# Mutating a helical minibinder against a DUF3828 protein

The starting design was a 65-residue minibinder of three helices, modelled against a DUF3828 domain-containing protein from Sphingobacteriales, possibly a single domain of it.

Target sequence: MNKSFYILFLFITNSVYGQSDQKYWDNWNKNYPEVDIVSILKQEKLYADSIEKNPAIPRYYSRLDNYRFKAVYLGKTRATSQEVITSMKNVYKLFTGNASRLDGMIESEVLFKIGQEETWMPVQPQILEALKKEVKKGNMLTVYCLHFNEHNSKNILYNTFLISEFYK

Starting binder: MFPGIKVFLGMLGEEVKEAYETSSNKEEFKAKIAKLVKANKILFKGLLDDEQIDLVVEEALKELS

In silico complex, binder last:
């Protein structure tokens, strides 16, 4: 039995064992397109400003989008404000018919740096546990997010990002 | 276990348990899990493909059996 056969067998075996993890992340990447989140937030502010000046356009709008972007974990946690929880539930109810699925799942926010800005992002308890266990302060992650965007009749703009998965 | 699967199993734990208890075989259980993912697809778009459903089923069976 020659040494070349042994080497080929080892490479084939290692490739097979890694396939399920790669397929998991390939599927998340496929369903969460990578975006320039700074550009998105700038566009949202510009649009909100424009509709506030134009009485022909309805004041209320909402959006629920999914995408991924890179962010730096800053290691801080806080309780999600009731105002943010209410906005997220308003949006979720409009798109799904039932806000109760979020009960108990958005009670904490974690601080990230995105570009030059610090942003508090709601997390489910399971994501919070995983971040604390697996990620050091200052590490860059890919975050897979659901963007809860709401502009209400009082001209208040919410941009809230719920983390559904992360890759380090 | 991937964090995204932990979220699904934690958030939908009672529905997953009921799906297990009312299924006669793995194929029937998988079909019910796929239905749960689709019903909540806005939260779980990363789990929609058949291979991801298989991963969810395997992790659920480890916890329920």
């Amino acid at each position: 039995m020659n040494k070349s056969f042994y080497i080929l067998f080892l490479f084939i075996t290692n490739s097979v064992y890694g396939q399920s993890d790669q397929k998991y992340w390939d599927n998340w990447n496929k369903n969460y397109p990578e975006v320039d989140i700074v550009s998105i937030l700038k566009q949202e502010k510009l649009y909100a400003d424009s509709i506030e000046k134009n009485p022909a356009i309805p004041r209320y709008y909402s959006r629920l989008d999914n995408y991924r972007f890179k962010a730096v974990y800053l290691g801080k946690t806080r309780a999600t404000s009731q105002e943010v929880i209410t906005s997220m539930k308003n949006v979720y109810k409009l798109f799904t018919g039932n806000a109760s699925r979020l009960d108990g799942m958005i009670e904490s926010e974690v601080l990230f740096k995105i570009g030059q800005e610090e942003t508090w992002m709601p997390v489910q308890p399971q994501i919070l546990e995983a971040l604390k266990k697996e990620v050091k302060k200052g590490n860059m992650l890919t975050v897979y997010c659901l963007h809860f965007n709401e502009h209400n009749s009082k001209n208040i703009l919410y941009n809230t990002f719920l983390i559904s998965e992360f890759y380090k | 276990m991937f964090p995204g699967i932990k979220v699904f199993l934690g958030m939908l734990g009672e529905e997953v348990k009921e799906a297990y208890e009312t299924s006669s075989n793995k194929e029937e259980f998988k079909a019910k899990i796929a239905k749960l993912v689709k019903a909540n697809k806005i939260l779980f778009k990363g789990l929609l493909d058949d291979e991801q459903i298989d991963l969810v089923v395997e992790e659920a069976l480890k916890e329920l059996s």

Binder helix 1 lay against the target's Arg101, Gln126 and Glu165. Helix 2 ran past the target's Tyr92, Tyr32 and Trp28, while helix 3 and the N-terminal loop met its Tyr24. Every structure and outcome described here was computed, and none was measured. In each round, a script mutated the running best, initially the starting design.

## Round 1: Glu15→Asp + Leu47→Lys

The binder's Glu15 formed a salt bridge with target Arg101, and its Leu47 rested on target Trp28. The mutations were predicted to impair binding severely, and no reliable pose emerged. Aspartate may have been too short for the bridge, or lysine's charge may have been unwelcome beside the indole ring.

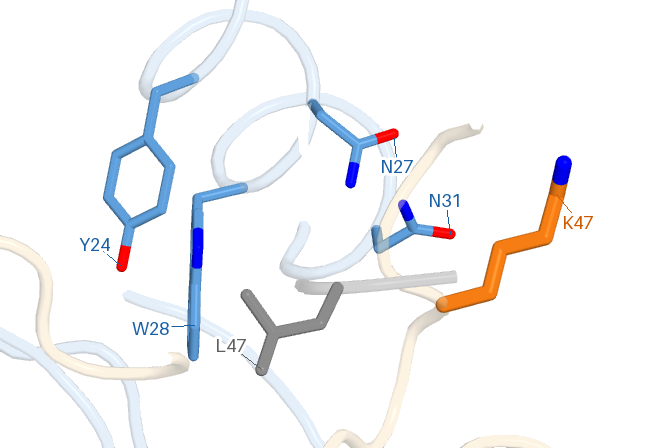
Leu47→Lys overlaid on the earlier pose near target Tyr24, Asn27 and Trp28, with the old side chain gray, the new one orange and target residues blue. The close-ups each come from a single predicted structure, whose polar contacts are dashed; the text goes by what most predictions agree on, which may be fewer bonds.

## Round 2: Gly4→Ala + Lys6→Leu

In helix 1, Gly4 made a backbone hydrogen bond to target Glu165, and Lys6 lay against target Gln126. Predicted binding was essentially unchanged, so the starting design stayed. Ala4 kept the bond and touched target Trp28, while Leu6 still met Gln126. There seemed to be room for a methyl group at position 4.

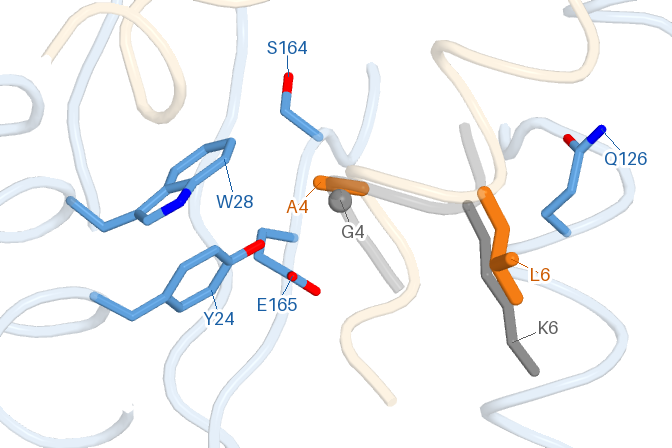
Gly4→Ala + Lys6→Leu with target Trp28, Gln126 and Glu165.

## Round 3: Pro3→Ala + Gln52→Asn

Pro3, in helix 1, contacted target Ala130, Glu165 and Phe166. Gln52, in helix 3, hydrogen-bonded to the backbone of target Lys23 and touched Tyr24 and Asn27. This pair was predicted to improve binding and became the running best.

Ala3 only grazed the target, and Asn52 bonded to the backbone of Tyr24 while lying against that residue. The shorter amide may have fitted this helix more closely, though neither mutation was tested alone.

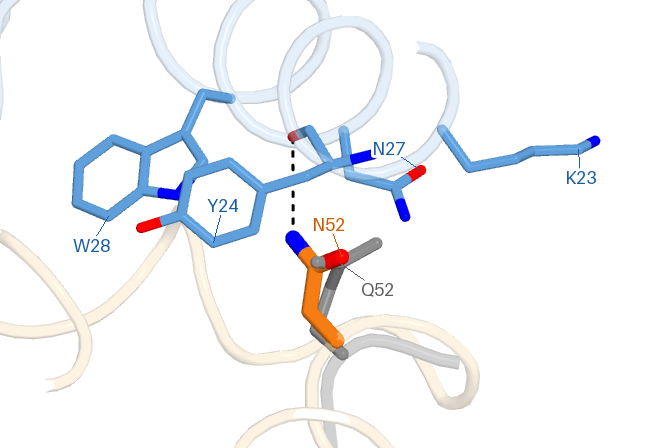
Gln52→Asn with target Lys23, Tyr24 and Asn27.

## Round 4: Gly4→Leu + Leu47→Tyr

Gly4 held its backbone bond to target Glu165, and Leu47 now touched both target Tyr24 and Trp28. The variant was predicted to impair binding greatly and was discarded. It had no dependable pose, perhaps because one or both larger side chains crowded the interface around Trp28.

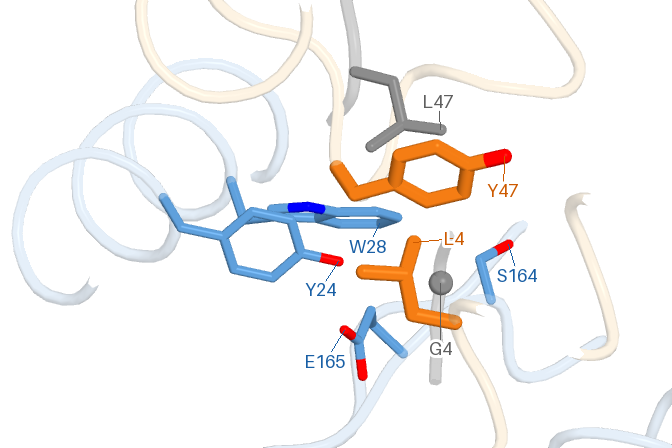
Gly4→Leu + Leu47→Tyr overlaid on the earlier pose, with target Tyr24, Trp28 and Glu165.

## Round 5: Phe2→Asp + Leu12→Gln

Phe2, in the N-terminal loop, nestled against target Asp21, Tyr24 and Trp25, while Leu12 in helix 1 leaned on target Arg101. A large predicted impairment of binding ruled this pair out. Asp2 left the aromatic patch and merely brushed target Glu165, and Gln12 hydrogen-bonded to Arg101. Losing the ring contacts was a plausible cost.

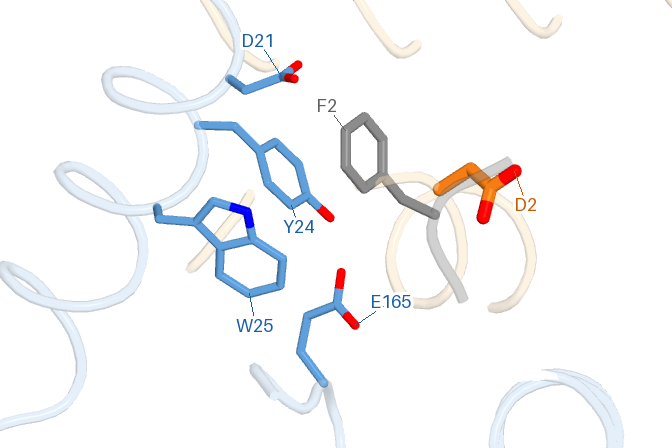
Phe2→Asp with target Asp21, Tyr24, Trp25 and Glu165.

## Round 6: Gly46→Met + Leu47→Tyr

In helix 2, Gly46 bonded through its backbone to target Trp28, and Leu47 touched target Tyr24 and Trp28. These mutations were predicted to impair binding and were not kept.

Met46 reached target Trp28, Asn31 and Tyr32, with a backbone bond to Asn27. Tyr47 hydrogen-bonded to Tyr24 but left Trp28. The binder's Lys45 lost its backbone bond to Asn31, suggesting that the added bulk had displaced the helix.

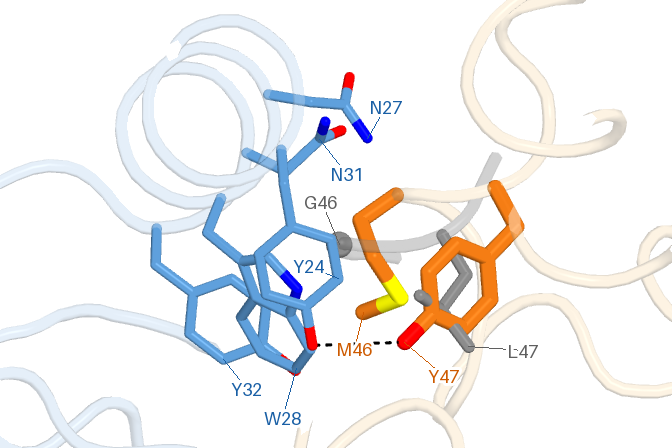
Gly46→Met + Leu47→Tyr with target Tyr24, Trp28, Asn31 and Tyr32.

## Round 7: Leu12→Lys + Lys45→Gln

Leu12 rested on target Arg101. Lys45, in helix 2, touched target Tyr32 and hydrogen-bonded to Asn31 and Asn66. The prediction was for impaired binding, and the running best stood. Gln45 preserved most of the old contacts, whereas Lys12 put a positive charge near Arg101. Repulsion may have added to the loss of leucine's nonpolar contact.

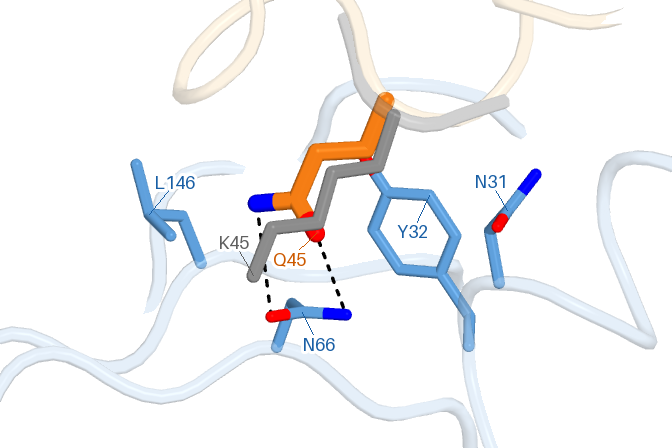
Lys45→Gln with target Asn31, Tyr32 and Asn66.

## Round 8: Lys6→Met + Asn40→His

Lys6 touched target Gln126, and Asn40 in helix 2 hydrogen-bonded to target Arg101. Predicted binding hardly moved, and neither mutation was adopted. Met6 stayed against Gln126, while His40 lay on Arg101 without the bond, which therefore appeared replaceable.

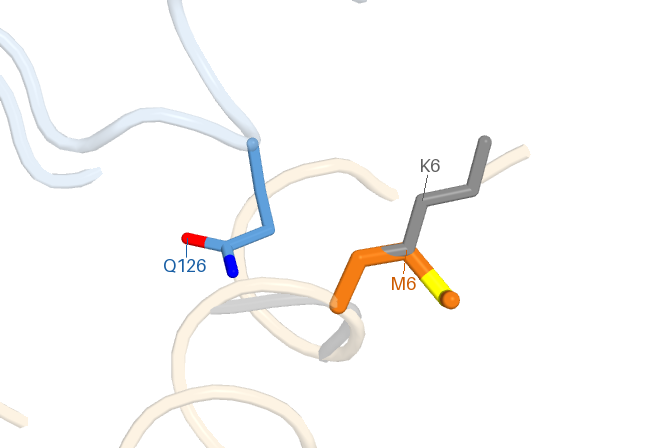
Lys6→Met beside target Gln126.

## Round 9: Ile5→Gln + Leu43→Ile

Ile5 in helix 1 sat against target Tyr24, and Leu43 in helix 2 against target Tyr92. Together the mutations were predicted to impair binding, so they were dropped. Ile43 retained Tyr92 and added a backbone bond to target Tyr32, but Gln5 scarcely reached Tyr24. A polar amide probably covered that ring less well than isoleucine.

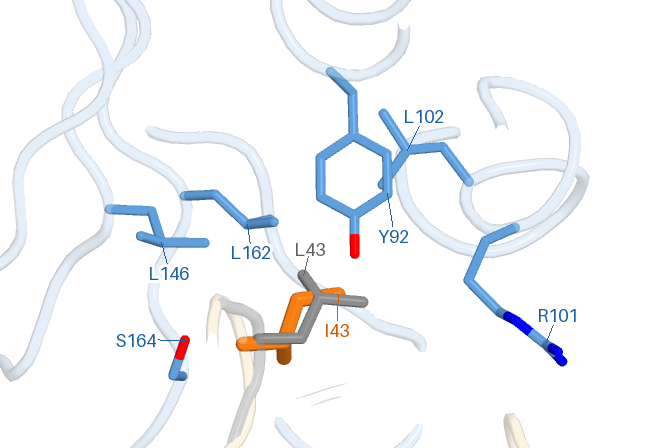
Leu43→Ile with target Tyr92, Arg101 and Leu146.

## Round 10: Phe44→Arg + Glu51→Ala

Phe44 in helix 2 only skimmed target Tyr32, and Glu51 in helix 3 lightly touched target Lys23 and Asn27 in this model. The pair was predicted to impair binding and was set aside.

Arg44 hydrogen-bonded to the backbone of target Ser164, and Ala51 made no lasting contact. The contacts did not explain the result well, though Phe44 may have supported the binder's own fold.

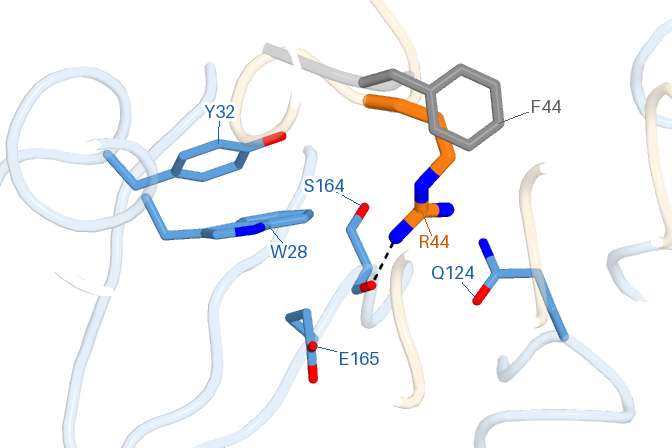
Phe44→Arg with target Tyr32, Ser164 and Glu165.

## Round 11: Met11→Glu + Asp49→Ser

Met11 in helix 1 lay against target Arg101 and Met105. Asp49, in the loop after helix 2, touched target Asn27, formed a salt bridge with Lys30 and hydrogen-bonded to Asn31. The mutations were predicted to improve binding, and both entered the running best.

Glu11 kept Met105 and hydrogen-bonded to target Gln126, while Ser49 retained only Asn27. Elsewhere, the binder's Leu43 reached Arg101 and its Lys45 gained a backbone bond to Asn27. Helix 2 may have settled more snugly, but the credit could not be assigned to either mutation.

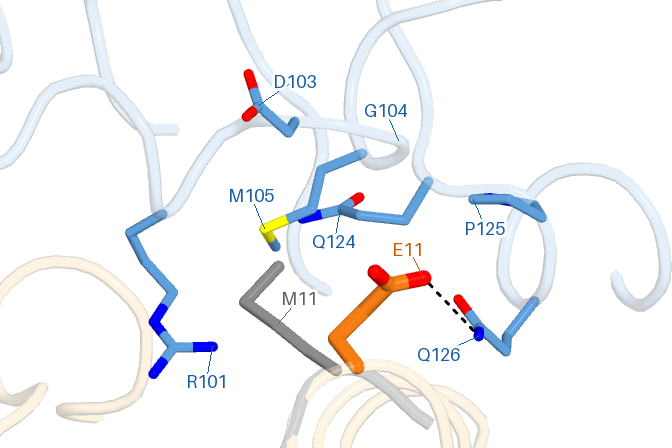
Met11→Glu with target Arg101, Met105 and Gln126.

## Round 12: Glu11→Arg + Leu47→Ile

Glu11 touched target Met105 and bonded to Gln126, while Leu47 contacted target Tyr24 and Trp28. No appreciable change in binding was predicted, and the running best remained.

Arg11 hydrogen-bonded to the backbone of target Ser100, Arg101 and Asp103, perhaps offsetting its like charge near Arg101. Ile47 kept Trp28, consistent with that ring accepting an aliphatic neighbor of leucine's size.

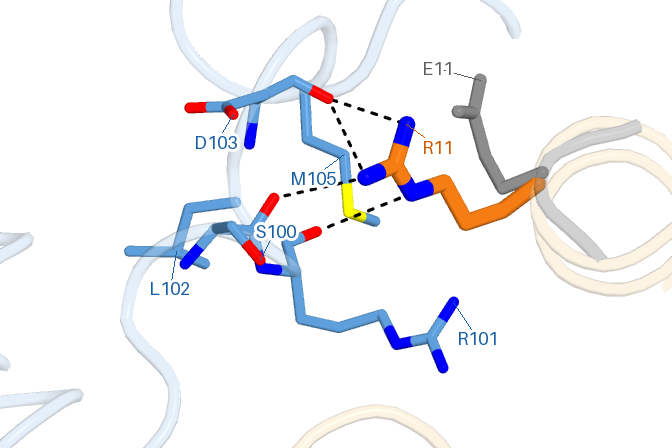
Glu11→Arg with target Ser100, Arg101, Asp103 and Met105, the old binder overlaid on the new pose.

## Round 13: Gly46→Tyr + Ser49→Tyr

Gly46 made backbone bonds to target Asn27 and Trp28, and Ser49 touched Asn27. The tyrosines were predicted to impair binding sharply and were rejected.

Tyr46 lay on Trp28 without either bond, and Tyr49 reached target Asn27, Lys30 and Asn31. The binder's Lys45 also lost its backbone bonds to Asn27 and Asn31. The rings probably held the binder's main chain away from the target helix.

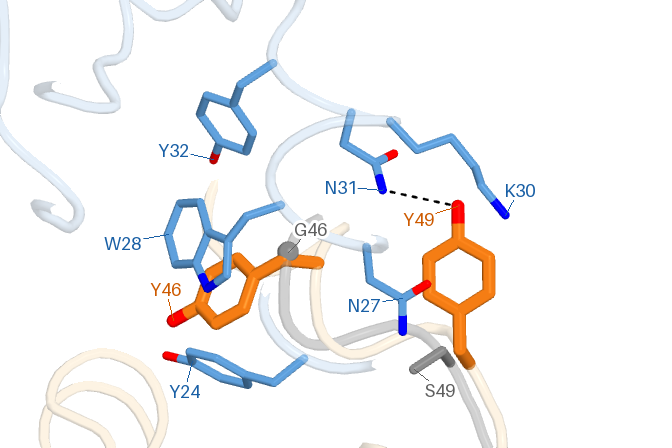
Gly46→Tyr + Ser49→Tyr with target Asn27, Trp28, Lys30 and Asn31.

## Round 14: Lys6→Ser + Leu43→Ile

Lys6 met target Gln126, and Leu43 now contacted target Tyr92, Arg101 and Met105. Predicted binding stayed about level, leaving the running best in place. Ser6 still touched Gln126. Ile43 kept Tyr92 and Met105 and again bonded through its backbone to target Tyr32. This tolerance pointed to Ile5→Gln as the likelier problem in round 9, although the backgrounds differed.

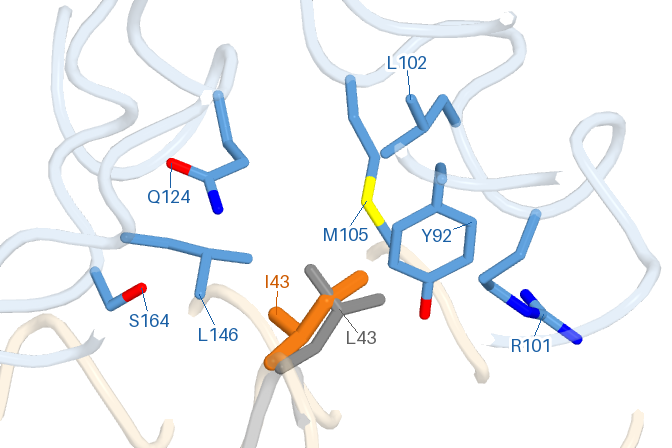
Leu43→Ile with target Tyr92, Arg101 and Met105.

## Round 15: Val7→Glu + Leu48→Lys

Val7 in helix 1 sat against target Gln124 and Ile127, and the loop residue Leu48 made a backbone bond to target Asn27. Binding was predicted to be impaired, so the pair was not carried forward.

Glu7 bonded to the backbone of target Gln126 but left Ile127, while the binder's Glu11 switched from Gln126 to a salt bridge with target Arg101. Lys48 hardly reached Asn27. The new polar links apparently did not repay the lost contacts.

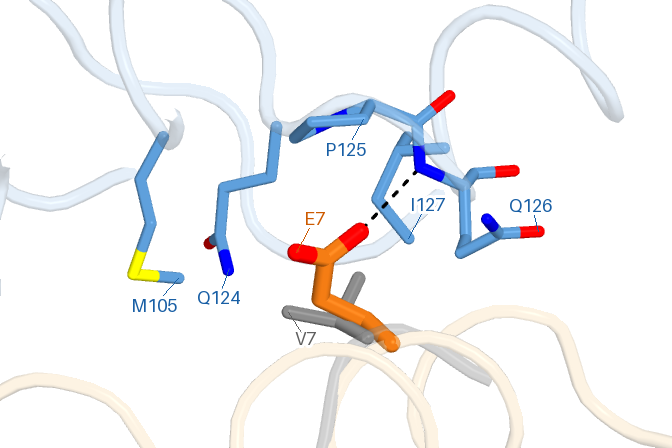
Val7→Glu with target Met105, Gln124, Gln126 and Ile127.

## Round 16: Gly46→Leu + Glu51→Leu

Gly46 bonded through its backbone to target Asn27 and Trp28, and Glu51 now formed a salt bridge with target Lys23. The leucines were predicted to impair binding heavily and were not retained. No trustworthy pose was found. Crowding at position 46 would fit the earlier rounds, though losing the salt bridge may also have mattered.

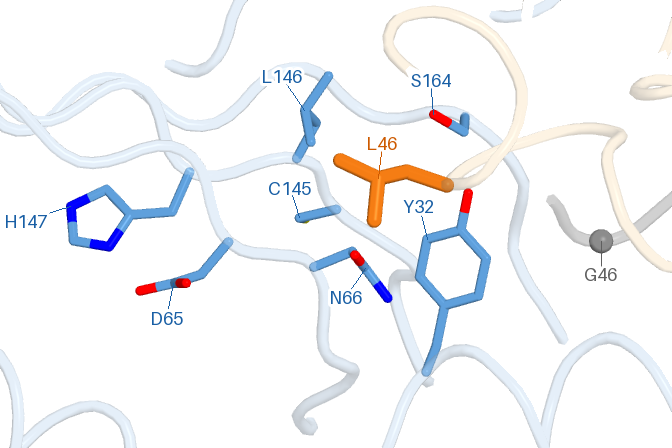
Gly46→Leu overlaid on the earlier pose, with target Tyr32, Asn66 and Leu146.

## The final design

The best design came from round 11 and carried Pro3→Ala + Met11→Glu + Asp49→Ser + Gln52→Asn. It was predicted to improve binding greatly over the start, with a confidently modelled interface.

Final binder: MFAGIKVFLGELGEEVKEAYETSSNKEEFKAKIAKLVKANKILFKGLLSDENIDLVVEEALKELS

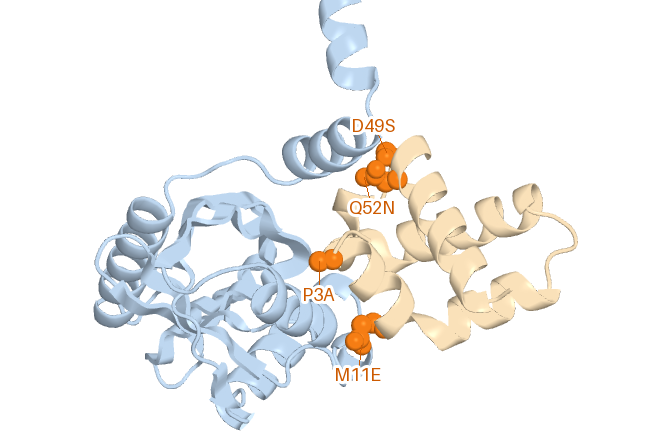
The final complex, with the target pale blue, the binder pale orange and side chains that differ from the start as orange spheres.

## What this target wants from a binder

Because the mutations came in pairs, preferences at single positions remained inferences. The predictions favored nonpolar cover for the target's aromatic residues: binder Phe2 and Ile5 at Tyr24, leucine or isoleucine at position 47 beside Trp28, and either of those at position 43 beside Tyr92. They also favored binder Val7 against target Ile127, and Leu12 with Glu15 at target Arg101.

Close backbone approach appeared to call for small side chains, namely glycine at binder position 46 and glycine or alanine at 4. Binder Lys45 and Leu48 supplied further backbone bonds to the target, and Glu51 paired with its Lys23. Ala3 with Asn52, and Glu11 with Ser49, were favored as pairs, while positions 6, 11 and 40 tolerated different chemistries.

The predictions argued against bulk at binder positions 4 and 46, lysine or tyrosine at 47, and polar replacements at 2, 5, 7 and 12, even where these made a new hydrogen bond.